Target, a lipocalin-like domain-containing protein from Bacteroidales: MVCMTWGCDKKWPINGNLDGYWQLMTVETKANGTKTDCHRMYMGIQLHMVELTDLGGNGYKSFFGEFSYDEDQDIVIIKNLKGKNATSDDGQLAAIPDLNPYGINAQETVFKVVKADGKALILESDYARLTLRSF

Starting binder, a nanobody of 117 residues: EVQLVESGGGLVQPGGSLRLSCVGSGRTDNIFFMGWYRQAPGQEPEFLARINYFGITYYADSVKGRFTISRDLAKSTVYLQMDYLKPEDTAVYYCNAMLATTFSDAWGQGTQVTVSS

Predicted structure:
């Protein structure tokens, strides 16, 4: 039986333990080791899509973009990030400073998957280490 | 392939209410979010509201407090409840879905809303 409806509780195998809705708990930037505790910020991952959302009233923008996971190399690529209120056809790419609160400093970011056990997710790029918890 | 069909538009007096519906069909399990845009003649399309796969809603400031997006997962349907309508809300209203498999959109054909005395 194929699940054919939006919001169906179907798990897609392409992303393994990375698929789902994650609360971003901390962002640690590598240049200075500054570790920031995040307040109600989220990363949603489904298939080839990622969404970055501020629900904490922090004054940050929210975005969506492309997500891919290479299981053999255990890396994630996040790219092509746009503002959530943009039309998908004409949306401008997000300005890099607006992405910094989410631990991202480039339009294409490669993350090593440090941990992904379905409850905790730790992603690490040259710029930052992100600690996420299943929400 | 996802198809979207809007309904519920029409003529309403200022201060009135309308409820728009958008029914998705086809491979709707691929939808990342669904939402509503509008376009008045000679104007750029305007984002109104969006609801994602996880149920999180997002509104444009221009309609926050007056418009409510909701969904019925069993019917693959998204609704836009529009209250306290103004003549400035006159436009064609479009349903939109972002497809997670292709990083691309599906659009409905639009439904006309006219707010006039």
């Amino acid at each position: 039986m194929v699940c054919m409806t939006w919001g169906c509780d179907k798990k897609w195998p392409i992303n393994g333990n990375l698929d789902g809705y994650w609360q971003l708990m901390t962002v640690e930037t590598k240049a200075n080791g500054t570790k920031t505790d995040c307040h109600r910020m989220y990363m949603g991952i489904q298939l080839h899509m990622v969404e970055l959302t501020d629900l904490g009233g922090n004054g940050y923008k929210s975005f969506f973009g492309e997500f891919s996971y290479d299981e053999d190399q255990d890396i994630v690529i996040i790219k092509n990030l746009k503002g959530k209120n943009a039309t998908s056809d004409d949306g401008q790419l997000a300005a890099i400073p607006d992405l910094n609160p989410y631990g991202i400093n480039a339009q294409e970011t490669v993350f090593k998957v440090v941990k992904a056990d379905g409850k905790a997710l730790i992603l690490e790029s040259d710029y930052a280490r992100l600690t996420l918890r299943s929400f | 392939e996802v198809q979207l069909v809007e309904s519920g538009g029409g003529l309403v007096q200022p201060g009135g209410s309308l409820r728009l519906s958008c029914v998705g069909s086809g491979r709707t399990d691929n939808i990342f979010f669904m939402g509503w845009y509008r376009q008045a003649p000679g104007q750029e399309p305007e984002f109104l509201a969006r609801i994602n796969y996880f149920g999180i809603t997002y509104y444009a400031d221009s309609v926050k407090g007056r418009f409510t997006i909701s969904r019925d997962l069993a019917k693959s349907t998204v609704y836009l409840q529009m209250d306290y309508l103004k003549p400035e809300d006159t436009a064609v209203y479009y349903c939109n879905a972002m497809l997670a498999t292709t990083f691309s959109d599906a659009w409905g054909q639009g439904t006309q809303v006219t707010v006039s005395s």

The site spans target strands carrying Tyr21, Gln46, Met49, Glu51 and Phe64, and loops around Trp6, His48 and Ser88. The binder's three recognition loops, CDR1 to CDR3, cover the strands, while framework residues help hold target Trp6 and the stretch from Lys84 to Thr87. Numbering is sequential along each chain and follows no antibody scheme.

All structures and binding outcomes here are computed, and none has been checked by experiment. Each mutant carries substitutions in the binder and is compared with the baseline, the best design so far.

## Mutant 1

Should I31Y with Y53H and D105F be considered a gain-of-binding mutant?

Result: No, it is predicted to lose binding heavily. In the baseline, binder Ile31 holds target Trp6, binder Tyr53 hydrogen-bonds to the backbone of target Cys8, and binder Asp105 bonds to target Ser88. The mutant cannot be placed reliably, and no single substitution can be blamed.

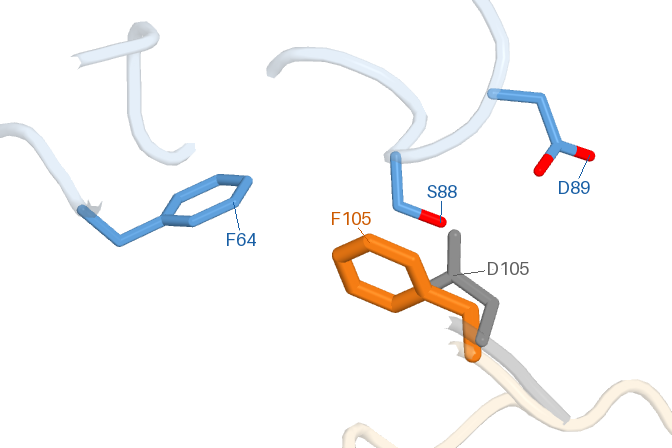
D105F overlaid on the baseline pose near target Phe64, Ser88 and Asp89, with the old side chain gray, the new one orange and target residues blue. These views use one predicted model apiece and draw its polar contacts as dashes; the description keeps to bonds found in a majority of the models.

## Mutant 2

Does F54N make this nanobody a better binder?

Result: No, a worse one in the prediction. Phe54 in CDR2 lies against target Gly20, Tyr21 and Gly44, and with asparagine no dependable pose emerges. A small polar amide probably cannot replace that nonpolar packing.

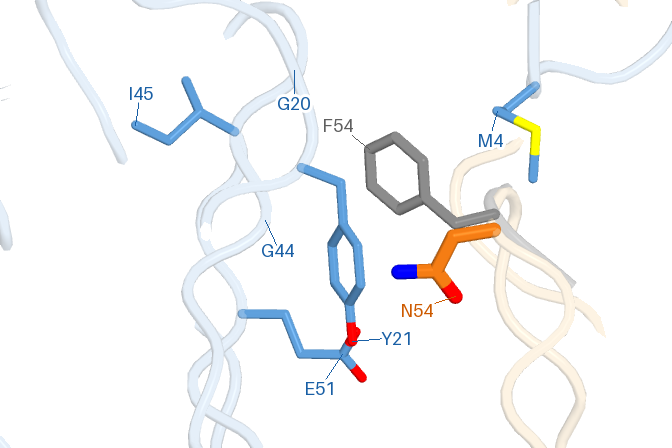
F54N beside target Gly20, Tyr21 and Gly44.

## Mutant 3

Is T28S good or bad for binding?

Result: Good, as modelled, and it becomes the baseline. Thr28 in CDR1 hydrogen-bonds to the backbone of target Met4, whereas serine, a methyl group smaller, only grazes target Trp6. Packing against target Glu51 passes from binder Asn52 to binder Phe33. These contacts do not clearly explain the gain.

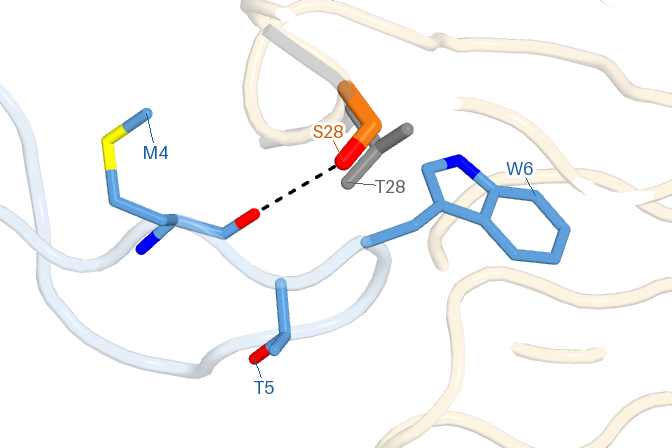
T28S near target Met4, Thr5 and Trp6.

## Mutant 4

Does F54I give better affinity than the baseline has?

Result: Yes, better predicted affinity, and it is carried forward with T28S. Isoleucine keeps only the ring's contact with target Tyr21. Next door, binder Tyr53 gains hydrogen bonds to the target backbone at Gly20 and Ile45, although binder Tyr58 loses its hold on target Glu51 and Thr53. Taken with F54N, this suggests that position 54 benefits from less bulk provided it stays nonpolar.

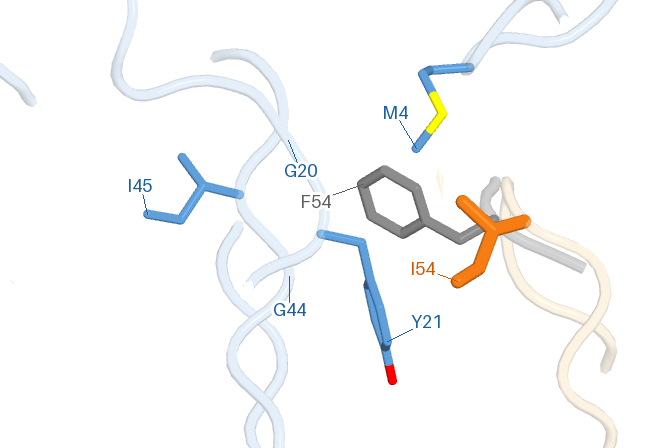
F54I beside target Gly20, Tyr21 and Ile45.

## Mutant 5

Is the mutant with F32S, Y53L and I56L worth pursuing for binding?

Result: No, it is expected to bind far worse. Binder Phe32 covers target Gly44, Gln46, Met49 and Glu51, binder Tyr53 bonds to the target backbone, and binder Ile56 meets target Tyr21 and Leu55. The mutant's placement is uncertain. Removing two aromatic rings is a plausible cause, though neither loss is tested alone.

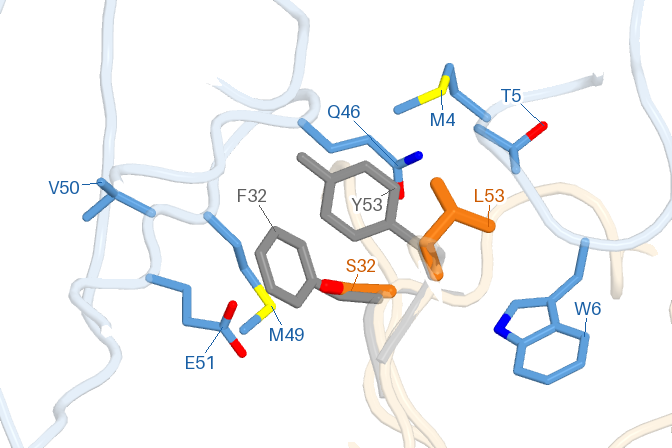
Y53L and F32S overlaid on the baseline pose near target Gln46, Met49 and Glu51.

## Mutant 6

If R27Q, I31L and L99F were adopted, would they be worth keeping?

Result: No, computed binding declines sharply. Binder Arg27 has no lasting target contact, binder Leu99 only brushes target Met49, and binder Ile31 rests on target Trp6. No trustworthy complex results. Altered branching beside that tryptophan or altered loop shape could matter, but the contacts leave the cause open.

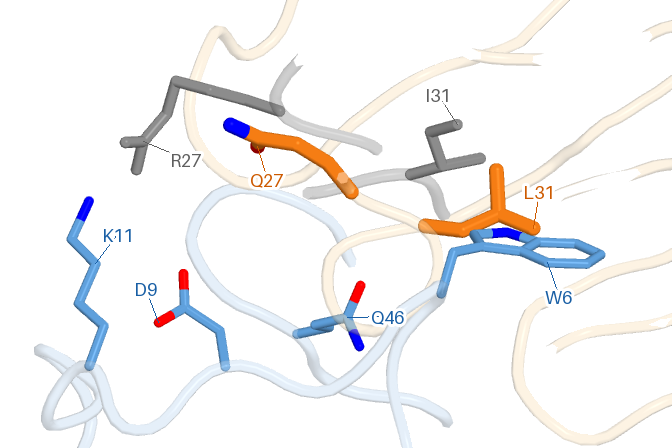
I31L and R27Q overlaid on the baseline pose near target Trp6, Asp9 and Lys11.

## Mutant 7

Do M34Y, I56Y and F103G amount to a gain of binding?

Result: No, a large loss is predicted, and no clear pose is found. Glycine removes the CDR3 ring that spans target Met49, Phe64, Gly65, Glu66 and Ser88. The tyrosines add bulk where binder Met34 meets target Trp6 and binder Ile56 meets target Tyr21 and Leu55. Lost packing and crowding may both contribute.

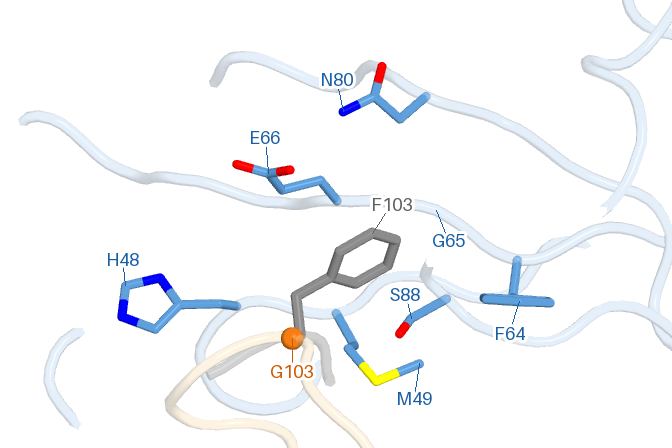
F103G overlaid on the baseline pose near target Met49, Phe64 and Glu66.

## Mutant 8

Does the reversion S28T make a better binder?

Result: No, it is predicted to be about the same, so the baseline keeps Ser28. Both side chains skim target Trp6, and threonine also brushes target Met4. Binder Asp105 gains a backbone hydrogen bond to target Ser88. Serine's earlier advantage does not show in this background, suggesting no firm preference between the two.

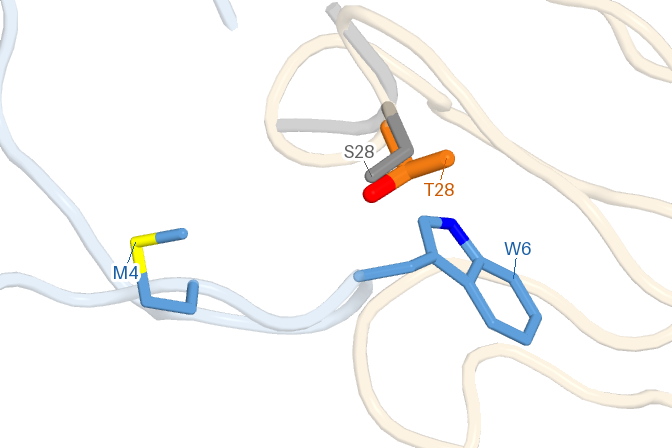
S28T near target Met4 and Trp6.

## Mutant 9

Is I54Y good or bad for binding?

Result: Bad, by a wide predicted margin. Tyrosine keeps isoleucine's contact with target Tyr21 and hydrogen-bonds to the target backbone at Gly20 and Ile45. Binder Tyr53 loses those same bonds and instead meets target Gly7 and Cys8, so the new bonds come at a neighbor's expense. Both aromatic residues tried here trail isoleucine, suggesting that a compact nonpolar side chain fits better.

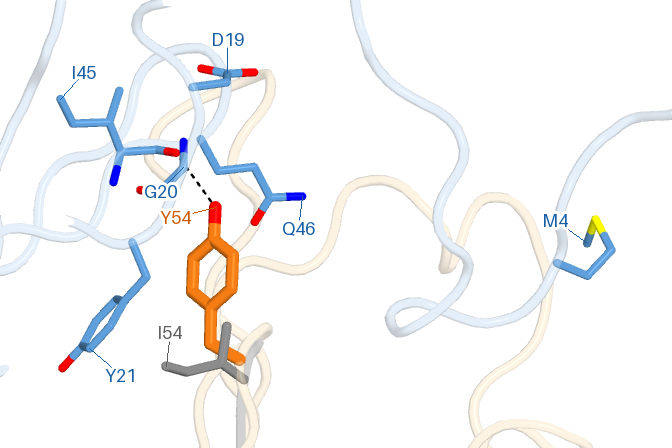
I54Y beside target Gly20, Tyr21 and Ile45.

## Mutant 10

Do I31L, M34S and D105E improve on the baseline's affinity?

Result: No, modelled affinity is far poorer, with no reliable placement. Binder Ile31 and Met34 both press against target Trp6, and serine offers that ring much less surface. Binder Asp105 hydrogen-bonds to target Ser88; the longer glutamate may upset this geometry while leaving a negative charge near target Asp89. These effects cannot be separated.

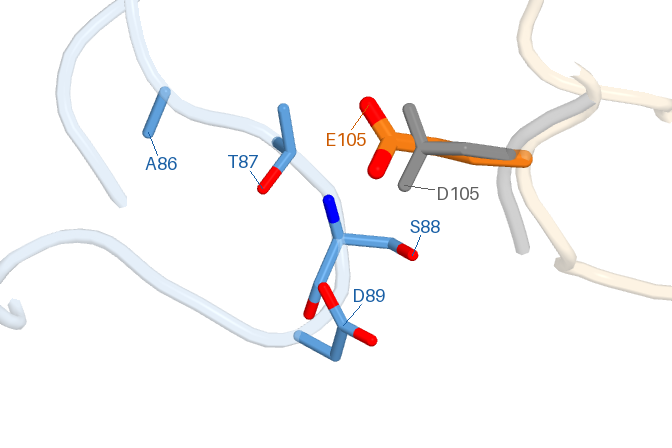
D105E overlaid on the baseline pose near target Thr87, Ser88 and Asp89.

## Mutant 11

Is the F103K mutant worth pursuing for binding?

Result: No, it is predicted to bind far worse. Binder Phe103 lies across target Met49 and the strand from Phe64 to Glu66, and replacing it alone leaves no convincing pose. A flexible, charged lysine probably cannot stand in for a flat hydrophobic ring, even with the target's acidic Glu66 nearby.

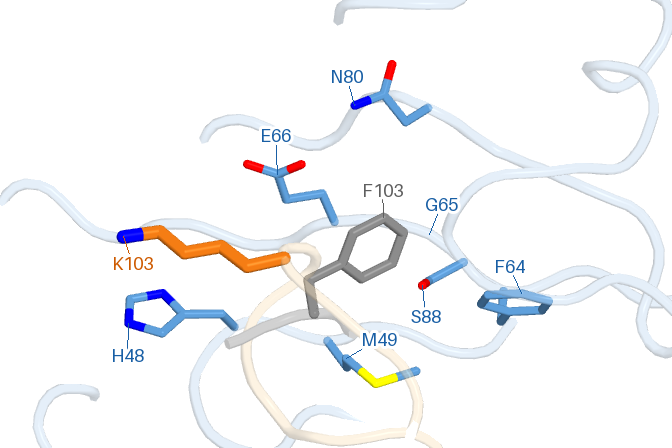
F103K overlaid on the baseline pose near target Met49, Phe64 and Glu66.

## Mutant 12

Would I56W, T101S and F103L be worth keeping if adopted?

Result: No, predicted binding falls steeply. Binder Trp56 adds contacts with target Tyr42 and Phe135, and binder Ser101 grazes target Leu47 and His48 as threonine does. Binder Leu103 reaches target His48 but gives up target Phe64, Gly65 and Ser88. The pose shifts, and binder Tyr53 loses its bond to target Gly20. Broader contact in CDR2 apparently does not make up for disruption elsewhere.

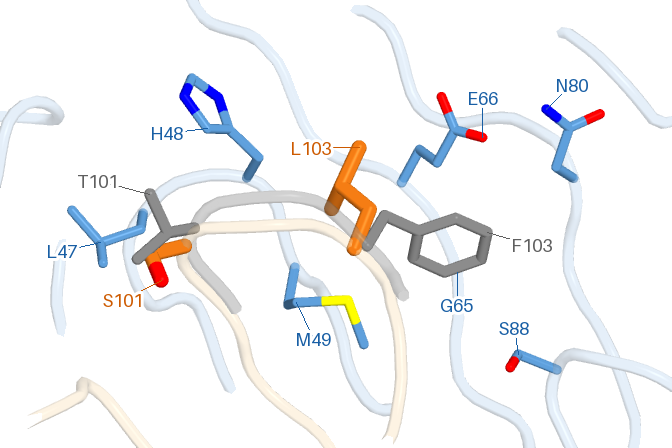
F103L and T101S near target Leu47, His48, Met49 and Glu66.

## Mutant 13

Should F33W with L99G and D105N count as a gain-of-binding mutant?

Result: No, it shows a large computed loss and cannot be positioned with confidence. Tryptophan may crowd the place of binder Phe33 among target Met49, Glu51, Phe64 and Lys84, while glycine at the lightly contacting position 99 may loosen CDR3. Asparagine removes a like charge near target Asp89, but any benefit is hidden in this combination.

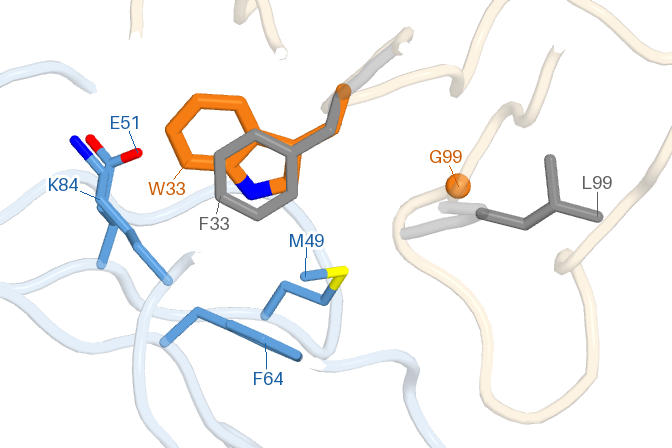
F33W and L99G overlaid on the baseline pose near target Met49, Glu51, Phe64 and Lys84.

## Mutant 14

Do F32L, F33E and T101F make a better binder?

Result: No, a far worse one is predicted, with its pose unresolved. Binder Phe32 and Phe33 both cover target Met49 and Glu51. The mutant loses both rings, and its new glutamate could repel target Glu51. It also adds bulk where binder Thr101 skims target Leu47 and His48, so several causes are possible.

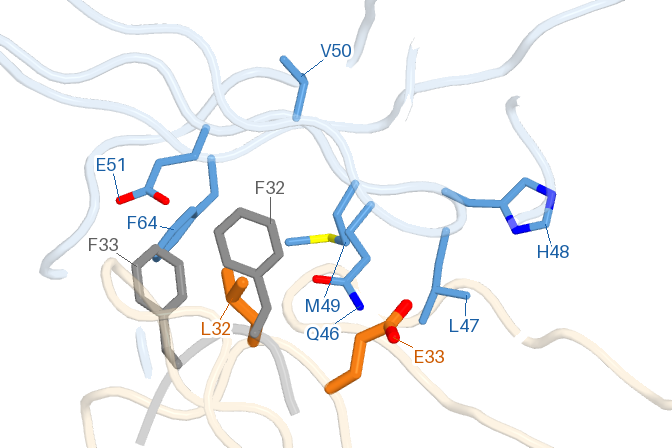
F32L and F33E near target Met49, Glu51 and Phe64.

## Mutant 15

Are S28T, N30D and F32Y together good or bad for binding?

Result: Good, by a wide predicted margin, and all three enter the baseline. Binder Tyr32 retains ring packing against target Gln46, Met49 and Glu51, drops the contact with target Gly44, and adds a hydrogen bond to target Glu51. Binder residues 28 and 30 still only brush target Trp6 and Leu47, respectively. Binder Asp105 engages target Ser88 more fully, while binder Tyr53 loses its bonds to target Gly20 and Ile45. Pairing a hydroxyl donor with a carboxylate is an attractive explanation, but F32Y is not tested alone, so the credit belongs to the set.

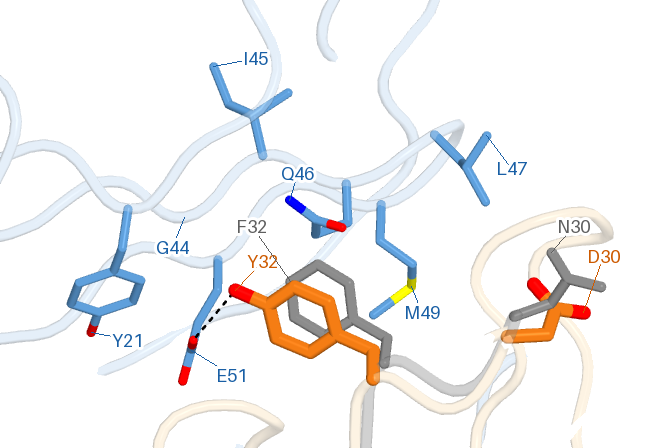
F32Y and N30D near target Gln46, Leu47, Met49 and Glu51.

## Mutant 16

Does Y32D give better affinity than the baseline has?

Result: No, far poorer expected affinity, and no credible pose. Aspartate lacks the ring that covers target Gln46 and Met49 and the hydroxyl that can donate to target Glu51. It probably repels that glutamate as well.

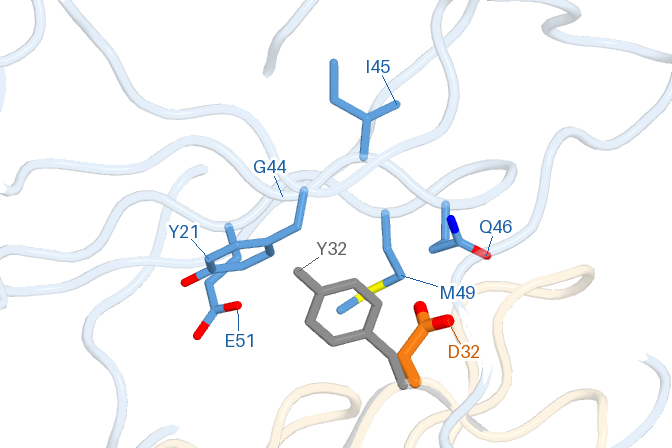
Y32D overlaid on the baseline pose near target Gln46, Met49 and Glu51.

## Mutant 17

Is the mutant with D30N, Y53L and F103P worth pursuing?

Result: No, it binds far worse as modelled, and in a different pose. Binder residue 30 loses its light touch on target Leu47. Binder residue 53 trades packing and a hydrogen bond at target Asp9 for a glancing contact with target Leu55. Binder residue 103 leaves the strands for target Trp6. The two lost rings may help set the nanobody's orientation, and proline may also reshape CDR3.

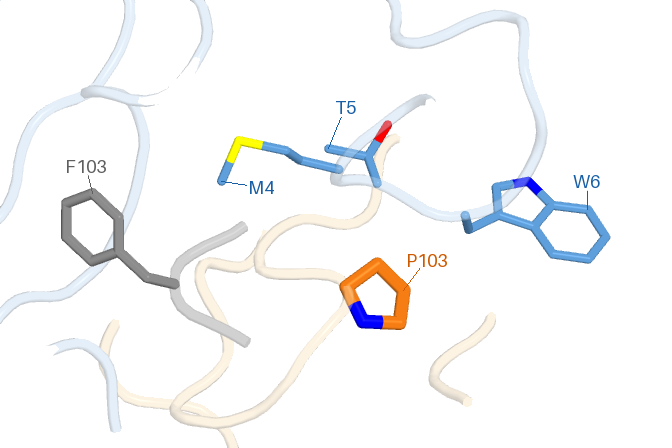
F103P near target Met4, Thr5 and Trp6, with the baseline binder overlaid on the mutant's pose.

## Mutant 18

If D29S, Y32F and F103L were adopted, would they be worth keeping?

Result: No, predicted binding declines greatly. Binder Asp29 rests on target Met4 and Thr5, whereas serine makes only faint contacts. Binder Phe32 keeps its packing without the hydrogen bond to target Glu51, and binder Leu103 again misses target Phe64, Gly65 and Ser88. Any of these losses may count. Binder Tyr53 regains its bonds to target Gly20 and Ile45, so those bonds alone are a poor guide to the outcome.

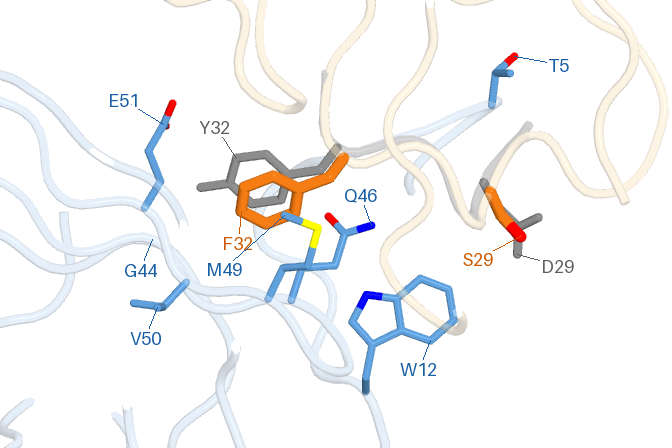
Y32F and D29S near target Thr5, Gln46, Met49 and Glu51.

## The design and its interface

The best design is mutant 15, which is predicted to bind far better than the start. It carries N30D, F32Y and F54I, with position 28 back at threonine.

Final sequence: EVQLVESGGGLVQPGGSLRLSCVGSGRTDDIYFMGWYRQAPGQEPEFLARINYIGITYYADSVKGRFTISRDLAKSTVYLQMDYLKPEDTAVYYCNAMLATTFSDAWGQGTQVTVSS

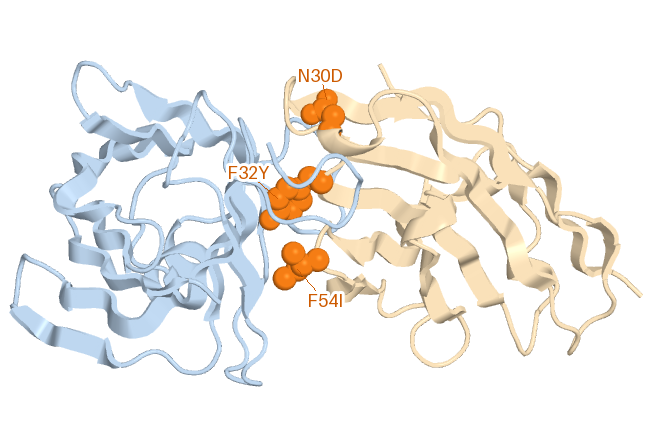
The whole final complex, with the target pale blue, the binder pale orange and the side chains changed by N30D, F32Y and F54I as orange spheres.

The predictions favor aromatic cover over the target strands around Met49, Glu51 and Phe64, supplied by binder Tyr32, Phe33 and Phe103. Position 32 appears best served by a ring that also donates a hydrogen bond to target Glu51. Every mutant replacing binder Phe103 fares far worse, though only lysine is tested alone. Beside target Tyr21, the favored residue at binder position 54 is the compact, nonpolar isoleucine.

Around this center, the favored design keeps nonpolar Ile31 and Met34 against target Trp6, Ile56 against target Tyr21 and Leu55, Tyr53 bonded to target Asp9, and Asp105 bonded to target Ser88. These binder positions change only in combinations, so their individual needs are less certain. Position 28 accepts serine or threonine.

The predictions argue against swapping the central rings for charged or small side chains, and against asparagine or tyrosine at binder position 54. They also discourage judging a substitution by its new contacts alone, since these may displace a neighbor's or accompany a shift in the whole pose.